Engineer: The target is the bacterial peptide methionine sulfoxide reductase MsrB: MTDVKKTDAEWREELTPEQYAVCRCGGTEAPFTGEYWDTKTPGTYHCAGCGAPLFSSDTKYESGSGWPSFWDAIDENAVAEKTDTSHGMVRTEILCAKCDSHLGHVFPDGPQPTGFRYCTNSASLKLEPHDK

The starting design is a 70-residue minibinder: REELKRKFREFMLKEAKDPALKGYPELEKFLNEYVKSEEDRLIARLMFGEAMMLFHDGVMQIIKEFEKRV

The two are predicted to dock like this:
Amino acid sequence: MTDVKKTDAEWREELTPEQYAVCRCGGTEAPFTGEYWDTKTPGTYHCAGCGAPLFSSDTKYESGSGWPSFWDAIDENAVAEKTDTSHGMVRTEILCAKCDSHLGHVFPDGPQPTGFRYCTNSASLKLEPHDK
Amino acid sequence: REELKRKFREFMLKEAKDPALKGYPELEKFLNEYVKSEEDRLIARLMFGEAMMLFHDGVMQIIKEFEKRV
Repeated sequence: MTDVKKTDAEWREELTPEQYAVCRCGGTEAPFTGEYWDTKTPGTYHCAGCGAPLFSSDTKYESGSGWPSFWDAIDENAVAEKTDTSHGMVRTEILCAKCDSHLGHVFPDGPQPTGFRYCTNSASLKLEPHDK
Repeated sequence: REELKRKFREFMLKEAKDPALKGYPELEKFLNEYVKSEEDRLIARLMFGEAMMLFHDGVMQIIKEFEKRV
């Protein structure tokens, strides 16, 4: 399961209201408003909640959706998946495997090589630039 | 024909941006005028975000279905 144990009070203290609502409560930021939907800076995207590495900029691509989109996770253990049946739909929720923070959803409409689109909220991510 | 699939996809994706790009400024105007609580403003923005994600997913499903049929 997760390695991170924090109380709700600790999460609320450490996260902004938007980060908390997205990461801990499953909210979705408005498209085209987040920090990272059009970012092209090389680097590693970490979990805003616990700092775990989640995505590489190498897999980031322009999906046109208005949310940060990746065609793969940084490794096979970084991102957990959970079936989401809300709103009468069946989607696959993605979460940080270390702390269970909500990241967004993964869809099977992505580009090669994986065919997947990891659709994330900027509020769940923190970019560590690779300034090479 | 593959060109038709590409044109339809481009058209649908272009049009699918409008509710978000045009709607979000109108939401902010409404919130500024009528909603006094910052907590309620945040909730409204997140509900807008969820609605737009569901809309986008629906658009992608329609594109996929079109591409299968032609």

How does it sit?

Analyst: All structures and binding outcomes here are computational estimates, not measurements. The binder's first helix lays Lys17, Ala20 and Leu21 against target Phe32, and Tyr24 against target Ala30 and Thr33. Its second helix runs from Leu42, beside target Pro17 and Glu18, to Met60, beside target Asp109. In between, binder Met53 meets target Thr28 and Trp67, while binder Glu50 hydrogen-bonds to target Thr28 and His87 and forms a salt bridge with Arg91.

Engineer: How would you rate A16Y as a replacement in the binder?

Analyst: Beneficial, the predictions say. Ala16, in the first helix, has no lasting contact with the target. Tyrosine reaches target Phe32 and Ser65 and hydrogen-bonds to the Ser65 backbone. A ring with a polar tip probably suits this mix of aromatic surface and exposed loop backbone. This candidate becomes the incumbent, the design that further replacements build on.

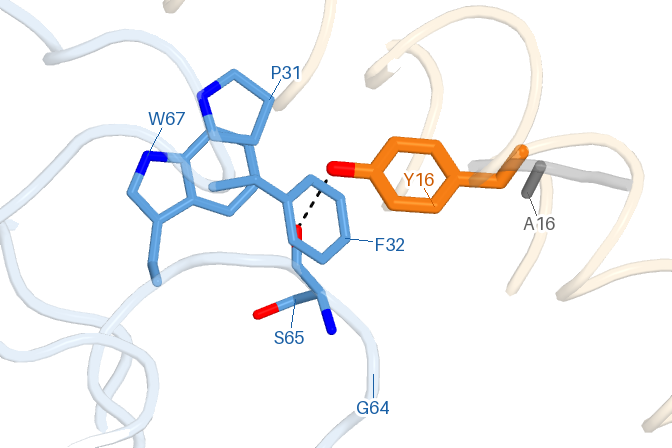
A16Y, with the old side chain gray, the new one orange, and target residues including Phe32 and Ser65 blue. The close-ups each come from a single predicted structure, whose polar contacts are dashed; some don't hold up in repeat predictions, and the text doesn't count them.

Engineer: Say we put G49Y and D57F into it. Gain, loss, or no real change?

Analyst: A predicted loss. Both lie in the second helix. Gly49 only grazes the target loop from Thr28 to Pro31, whereas tyrosine presses against it. Phe57 keeps the aspartate's contact with target Phe107 and adds Met89, Pro108 and Asp109. But binder Tyr24 shifts off target Ala30 and Thr33, so the added bulk may disturb the fit. Neither replacement can be blamed alone.

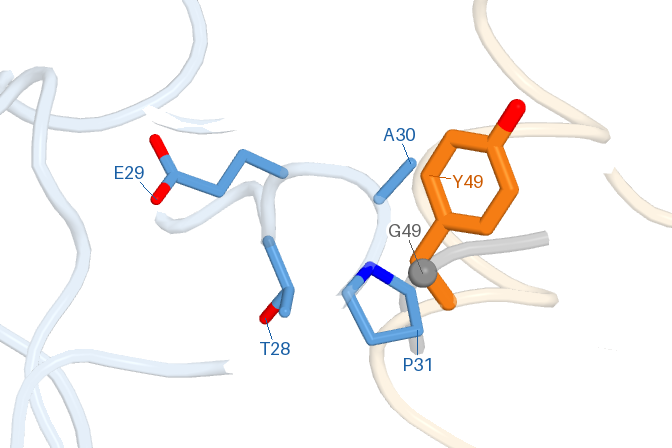
G49Y beside target Thr28, Glu29, Ala30 and Pro31.

Engineer: Good or bad for binding: G49Y with E50L?

Analyst: Very bad, as modelled, and the binder cannot be placed reliably. Leucine cannot make Glu50's hydrogen bonds or its salt bridge to target Arg91, and tyrosine may crowd the target loop. Either could contribute.

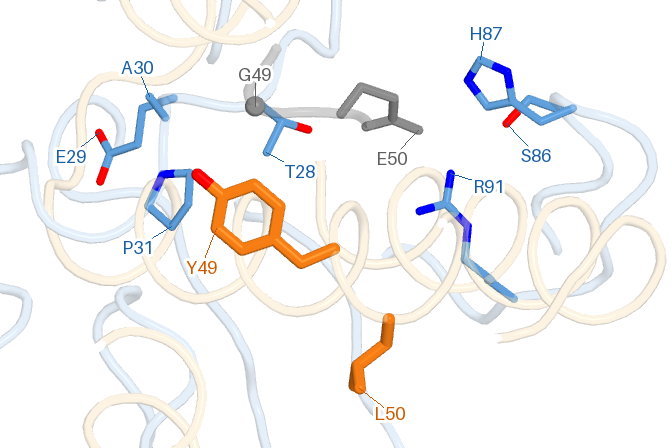
E50L and G49Y laid onto the earlier design's pose, near target Thr28, His87 and Arg91.

Engineer: What is your rating of L42Y?

Analyst: Very harmful, by prediction. Leu42, in the second helix, touches Pro17 and Glu18 at the start of a target helix, and tyrosine keeps only Pro17. The longer, flat ring may fit less well, though that small change hardly explains so large a drop.

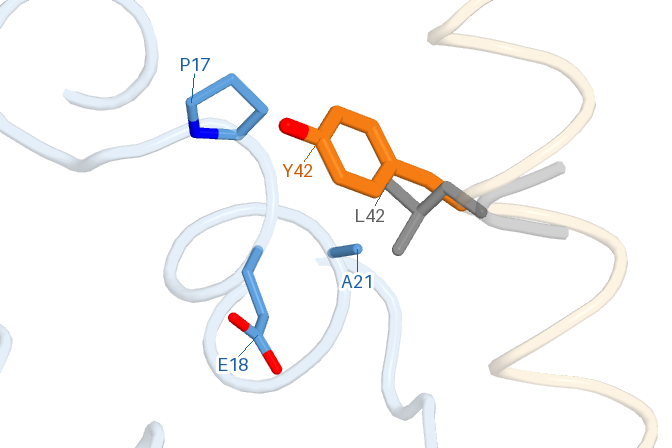
L42Y beside target Pro17, Glu18 and Ala21.

Engineer: Suppose we combine K17Q, M53Y and L54I. Gain, loss, or no real change?

Analyst: A computed gain. Met53 touches target Thr28 and Trp67. Tyrosine keeps those, extends to target strand residues His105, Phe107 and Cys119, and hydrogen-bonds to the His105 side chain and the backbones of His105 and Cys119. Binder position 17 trades contact with target Phe32 for a hydrogen bond to the Gly64 backbone, and position 54 keeps target His87 while exchanging Arg91 for Met89. Binder Lys64 also gains a hydrogen bond to the target Pro108 backbone.

Tyr53 plausibly fills an aromatic recess while satisfying its polar groups, but the credit cannot be divided. All three replacements enter the incumbent.

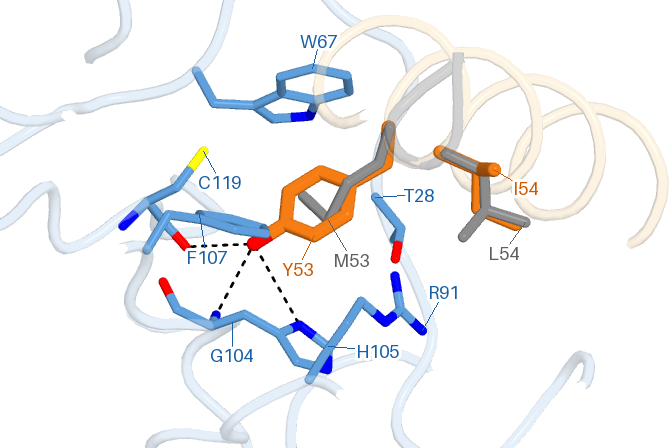
M53Y and L54I among target Trp67, Arg91, His105, Phe107 and Cys119.

Engineer: Is H56F good or bad for binding?

Analyst: Bad, by a wide predicted margin. His56, in the second helix, rests on target Ser65, and phenylalanine adds Gly64 and Arg117. Meanwhile binder Tyr24 moves from target Ala30 and Thr33 to Pro31, and binder Phe48 loses target Ala30. More contact at one spot need not improve the whole interface.

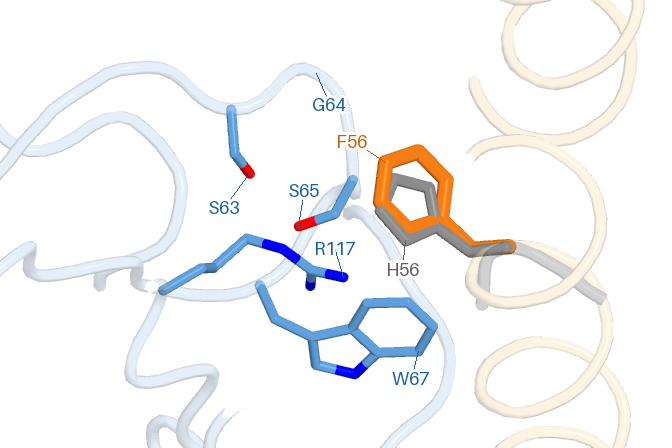
H56F near target Gly64, Ser65 and Arg117.

Engineer: Rate Y24D together with H56F.

Analyst: Harmful in the predictions, though less so than H56F alone. Phe56 again reaches target Gly64, Ser65 and Arg117. The short Asp24 only brushes target Ala30 and Thr33, where tyrosine makes firm contact, and binder Tyr53 loses its hydrogen bond to the target His105 side chain. The contacts do not explain the milder drop.

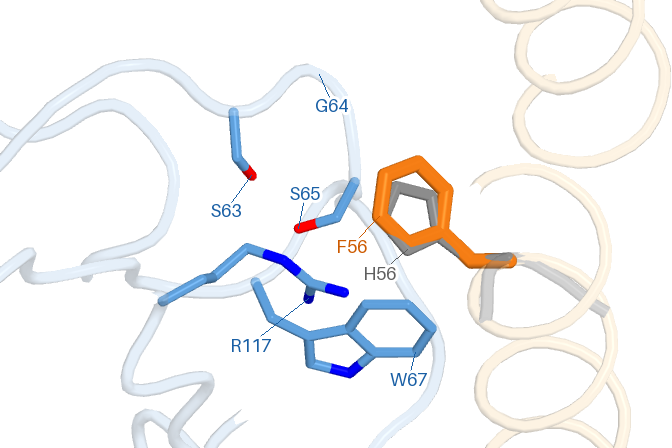
H56F in this pairing, with target Gly64, Ser65 and Arg117.

Engineer: Say we introduce Y24D, M47E and H56F. Does binding gain, lose or hold?

Analyst: It is expected to lose heavily. Phe56 makes the same contacts, and binder position 47 has no settled target partner as methionine or glutamate. Asp24 loses the tyrosine's contacts, and binder Ala20 and Leu21 leave target Phe32, suggesting a loosened first helix.

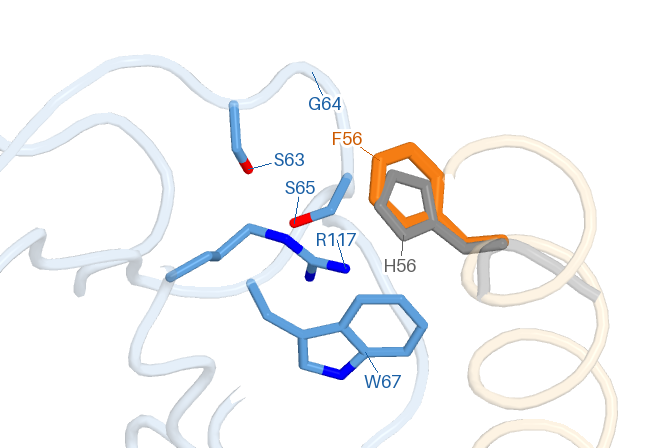
H56F in the triple replacement, beside target Ser65, Trp67 and Arg117.

Engineer: Good or bad: Y34N with H56F?

Analyst: Predicted to be very bad. Position 34, in the binder's first helix, has no consistent target contact before or after. Phe56 sits as before, and binder Tyr24 and Phe48 lose the same contacts as with H56F alone, so there is little to pin on Asn34.

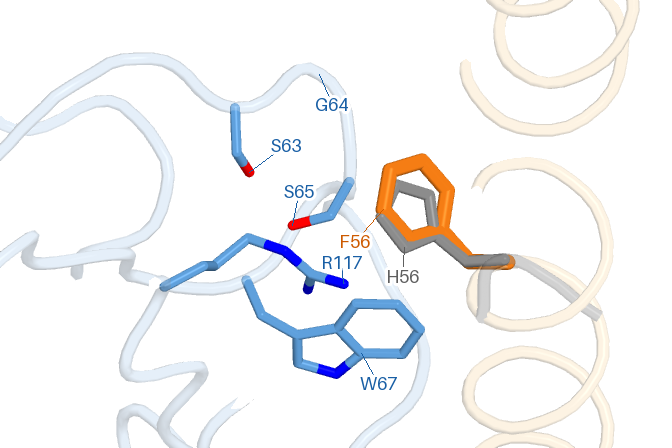
H56F in this candidate, facing target Gly64, Ser65 and Arg117.

Engineer: How do L42W, G49L and K64V rate together?

Analyst: Strongly harmful, as computed, with no dependable bound arrangement. Tryptophan enlarges the side chain facing target Pro17 and Glu18, leucine adds bulk where glycine skims the target loop, and valine cannot make Lys64's hydrogen bond to target Pro108. Any of these might be responsible.

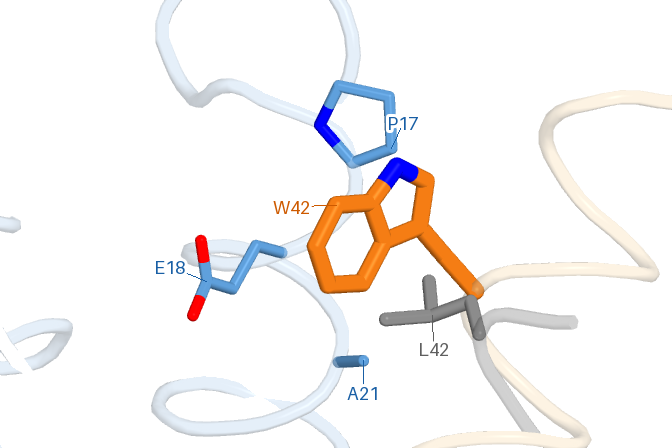
L42W near target Pro17, Glu18 and Ala21.

Engineer: Suppose we make A20G, L42N and G49E. Gain, loss, or no real change?

Analyst: A large predicted loss, again with the binder's placement uncertain. Gly20 gives up the methyl group that meets target Phe32, and Asn42 makes a nonpolar contact residue polar. Glu49 would bring bulk and negative charge near target Glu29. These are plausible costs, but they cannot be separated.

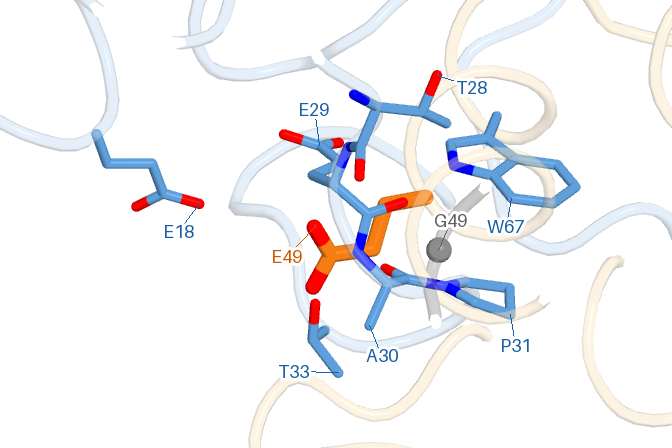
G49E laid onto the earlier design's pose, near target Thr28, Glu29, Pro31 and Trp67.

Engineer: Good or bad for binding: D57E?

Analyst: Very bad, according to the predictions. Binder Asp57 touches target Phe107 and lies near the similarly charged target Asp109. Glutamate keeps the Phe107 contact, but binder Met52 loses target Trp67, and binder Lys64 loses its hydrogen bond to target Pro108. With the charge unchanged, the extra length probably unsettles the local fit.

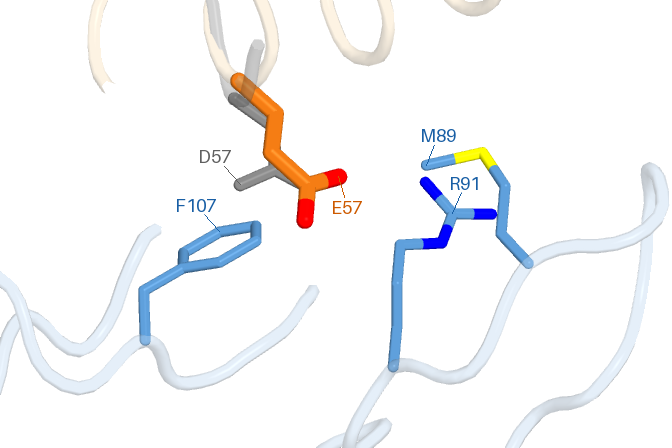
D57E beside target Met89, Arg91 and Phe107.

Engineer: Rate the pairing of Y24D and D57E.

Analyst: Expected to be harmful. Asp24 retains target Thr33 but not Ala30, while Glu57 reaches target Met89 and Arg91 as well as Phe107. Binder Met52 and Lys64 suffer the same losses as with D57E alone. The wider reach of Glu57 might be why this drop is smaller.

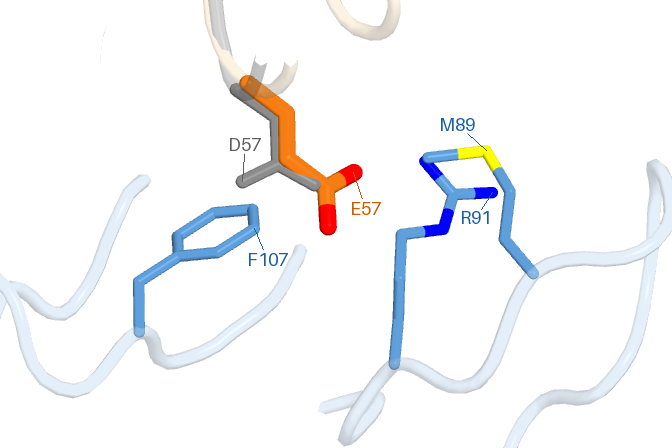
D57E in this pairing, with target Met89, Arg91 and Phe107.

Engineer: Say we build in R6K. Gain, loss, or no real change?

Analyst: No real change is predicted. Neither arginine nor lysine at this first-helix position holds a contact with the target, and the positive charge is preserved. The incumbent stays, with Arg6.

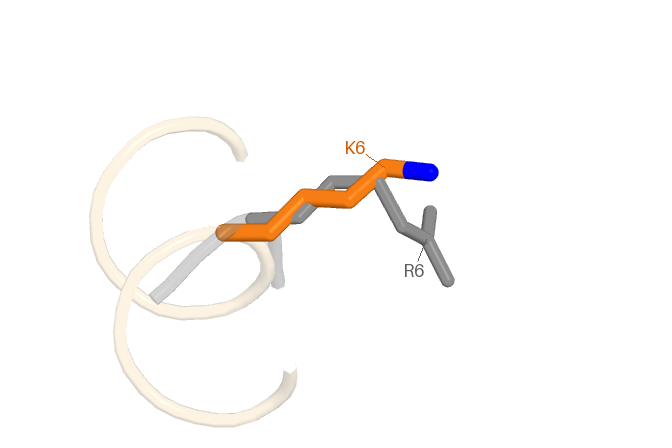
R6K, with no target residue close enough to be drawn.

Engineer: Is D57E with G58Q good or bad?

Analyst: Very bad, as modelled, and no trustworthy pose emerges. Binder Gly58 has no regular target contact to lose, and lengthening Asp57 beside target Phe107 is already costly alone. What glutamine contributes is unclear.

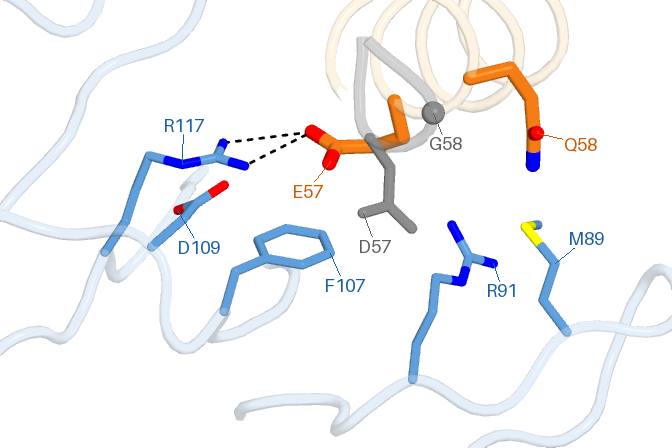
D57E and G58Q near target Met89, Phe107 and Asp109.

Engineer: How would you rate I54T?

Analyst: Severely harmful, by prediction, leaving the binding arrangement unresolved. Binder Ile54 nestles against target His87 and Met89. Threonine is similarly branched but smaller and polar, so this patch probably needs a larger nonpolar surface.

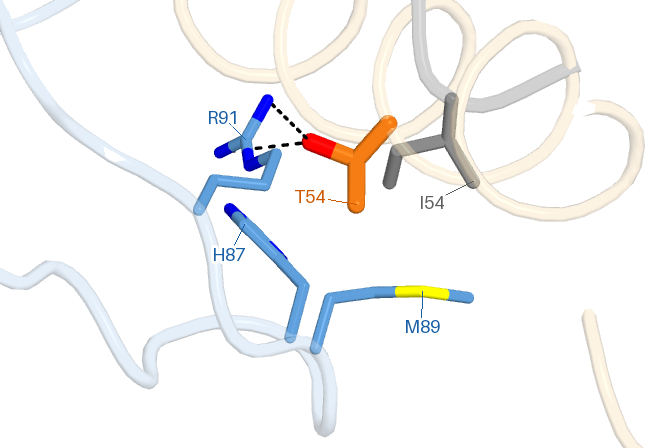
I54T beside target His87, Met89 and Arg91.

Engineer: Suppose we combine P25A and H56F. Gain, loss, or no real change?

Analyst: A predicted gain, and both join the incumbent. Phe56 again adds target Gly64 and Arg117 to Ser65, while binder position 25 has no stable target contact either way. Binder Gln17 picks up target Phe32, and binder Tyr24 stays on target Ala30 and Thr33. Against that, binder Phe48 loses target Ala30, and the hydrogen bonds to the target's His105 side chain and Pro108 backbone disappear.

Since H56F alone fares much worse, P25A makes the difference in that setting. Removing proline's backbone constraint may let the first helix settle better, but the contacts do not establish that, and no candidate carries P25A alone.

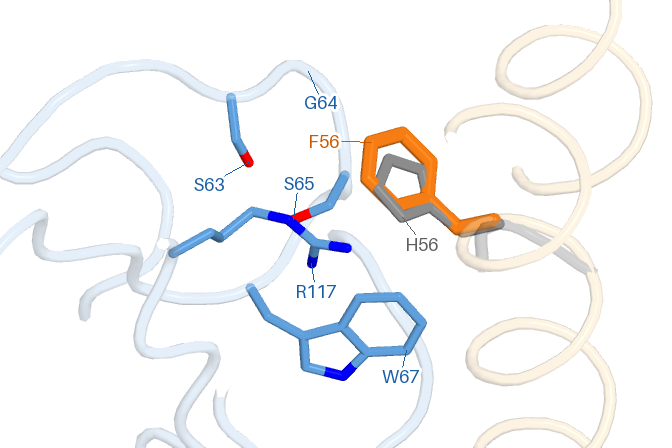
H56F in this combination, near target Gly64, Ser65 and Arg117.

Engineer: Which design comes out best overall?

Analyst: The one carrying A16Y, K17Q, P25A, M53Y, L54I and H56F. It is predicted to be far better than the start, with a confidently modelled interface. Its sequence is: REELKRKFREFMLKEYQDPALKGYAELEKFLNEYVKSEEDRLIARLMFGEAMYIFFDGVMQIIKEFEKRV

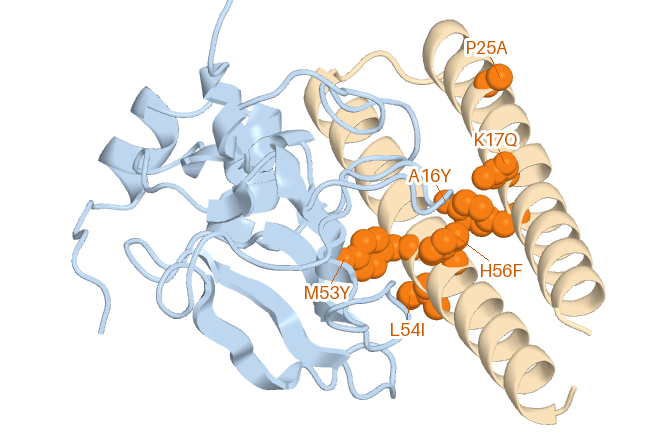
The final complex, with the target pale blue, the binder pale orange, and side chains that differ from the start as orange spheres.

Engineer: So what does this target want from a binder?

Analyst: The predictions favor aromatic side chains that also hydrogen-bond to its backbone: binder Tyr16 at target Phe32 and Ser65, and binder Tyr53 among target Trp67, His105, Phe107 and Cys119, though only Tyr16 is assessed alone. They favor nonpolar Leu42 against target Pro17 and Glu18, and Ile54 against target His87 and Met89. The preferred binder also keeps Glu50 paired with target Arg91, Tyr24 on target Ala30 and Thr33, and Gln17, Ala20 and Leu21 around target Phe32.

On the binder, they disfavor tyrosine at 42, threonine at 54 and glutamate in place of the shorter Asp57. Every candidate that enlarges Gly49 or puts aspartate at 24 also loses, although always alongside other replacements. Phe56 is favored only with Ala25, so those two are best carried together.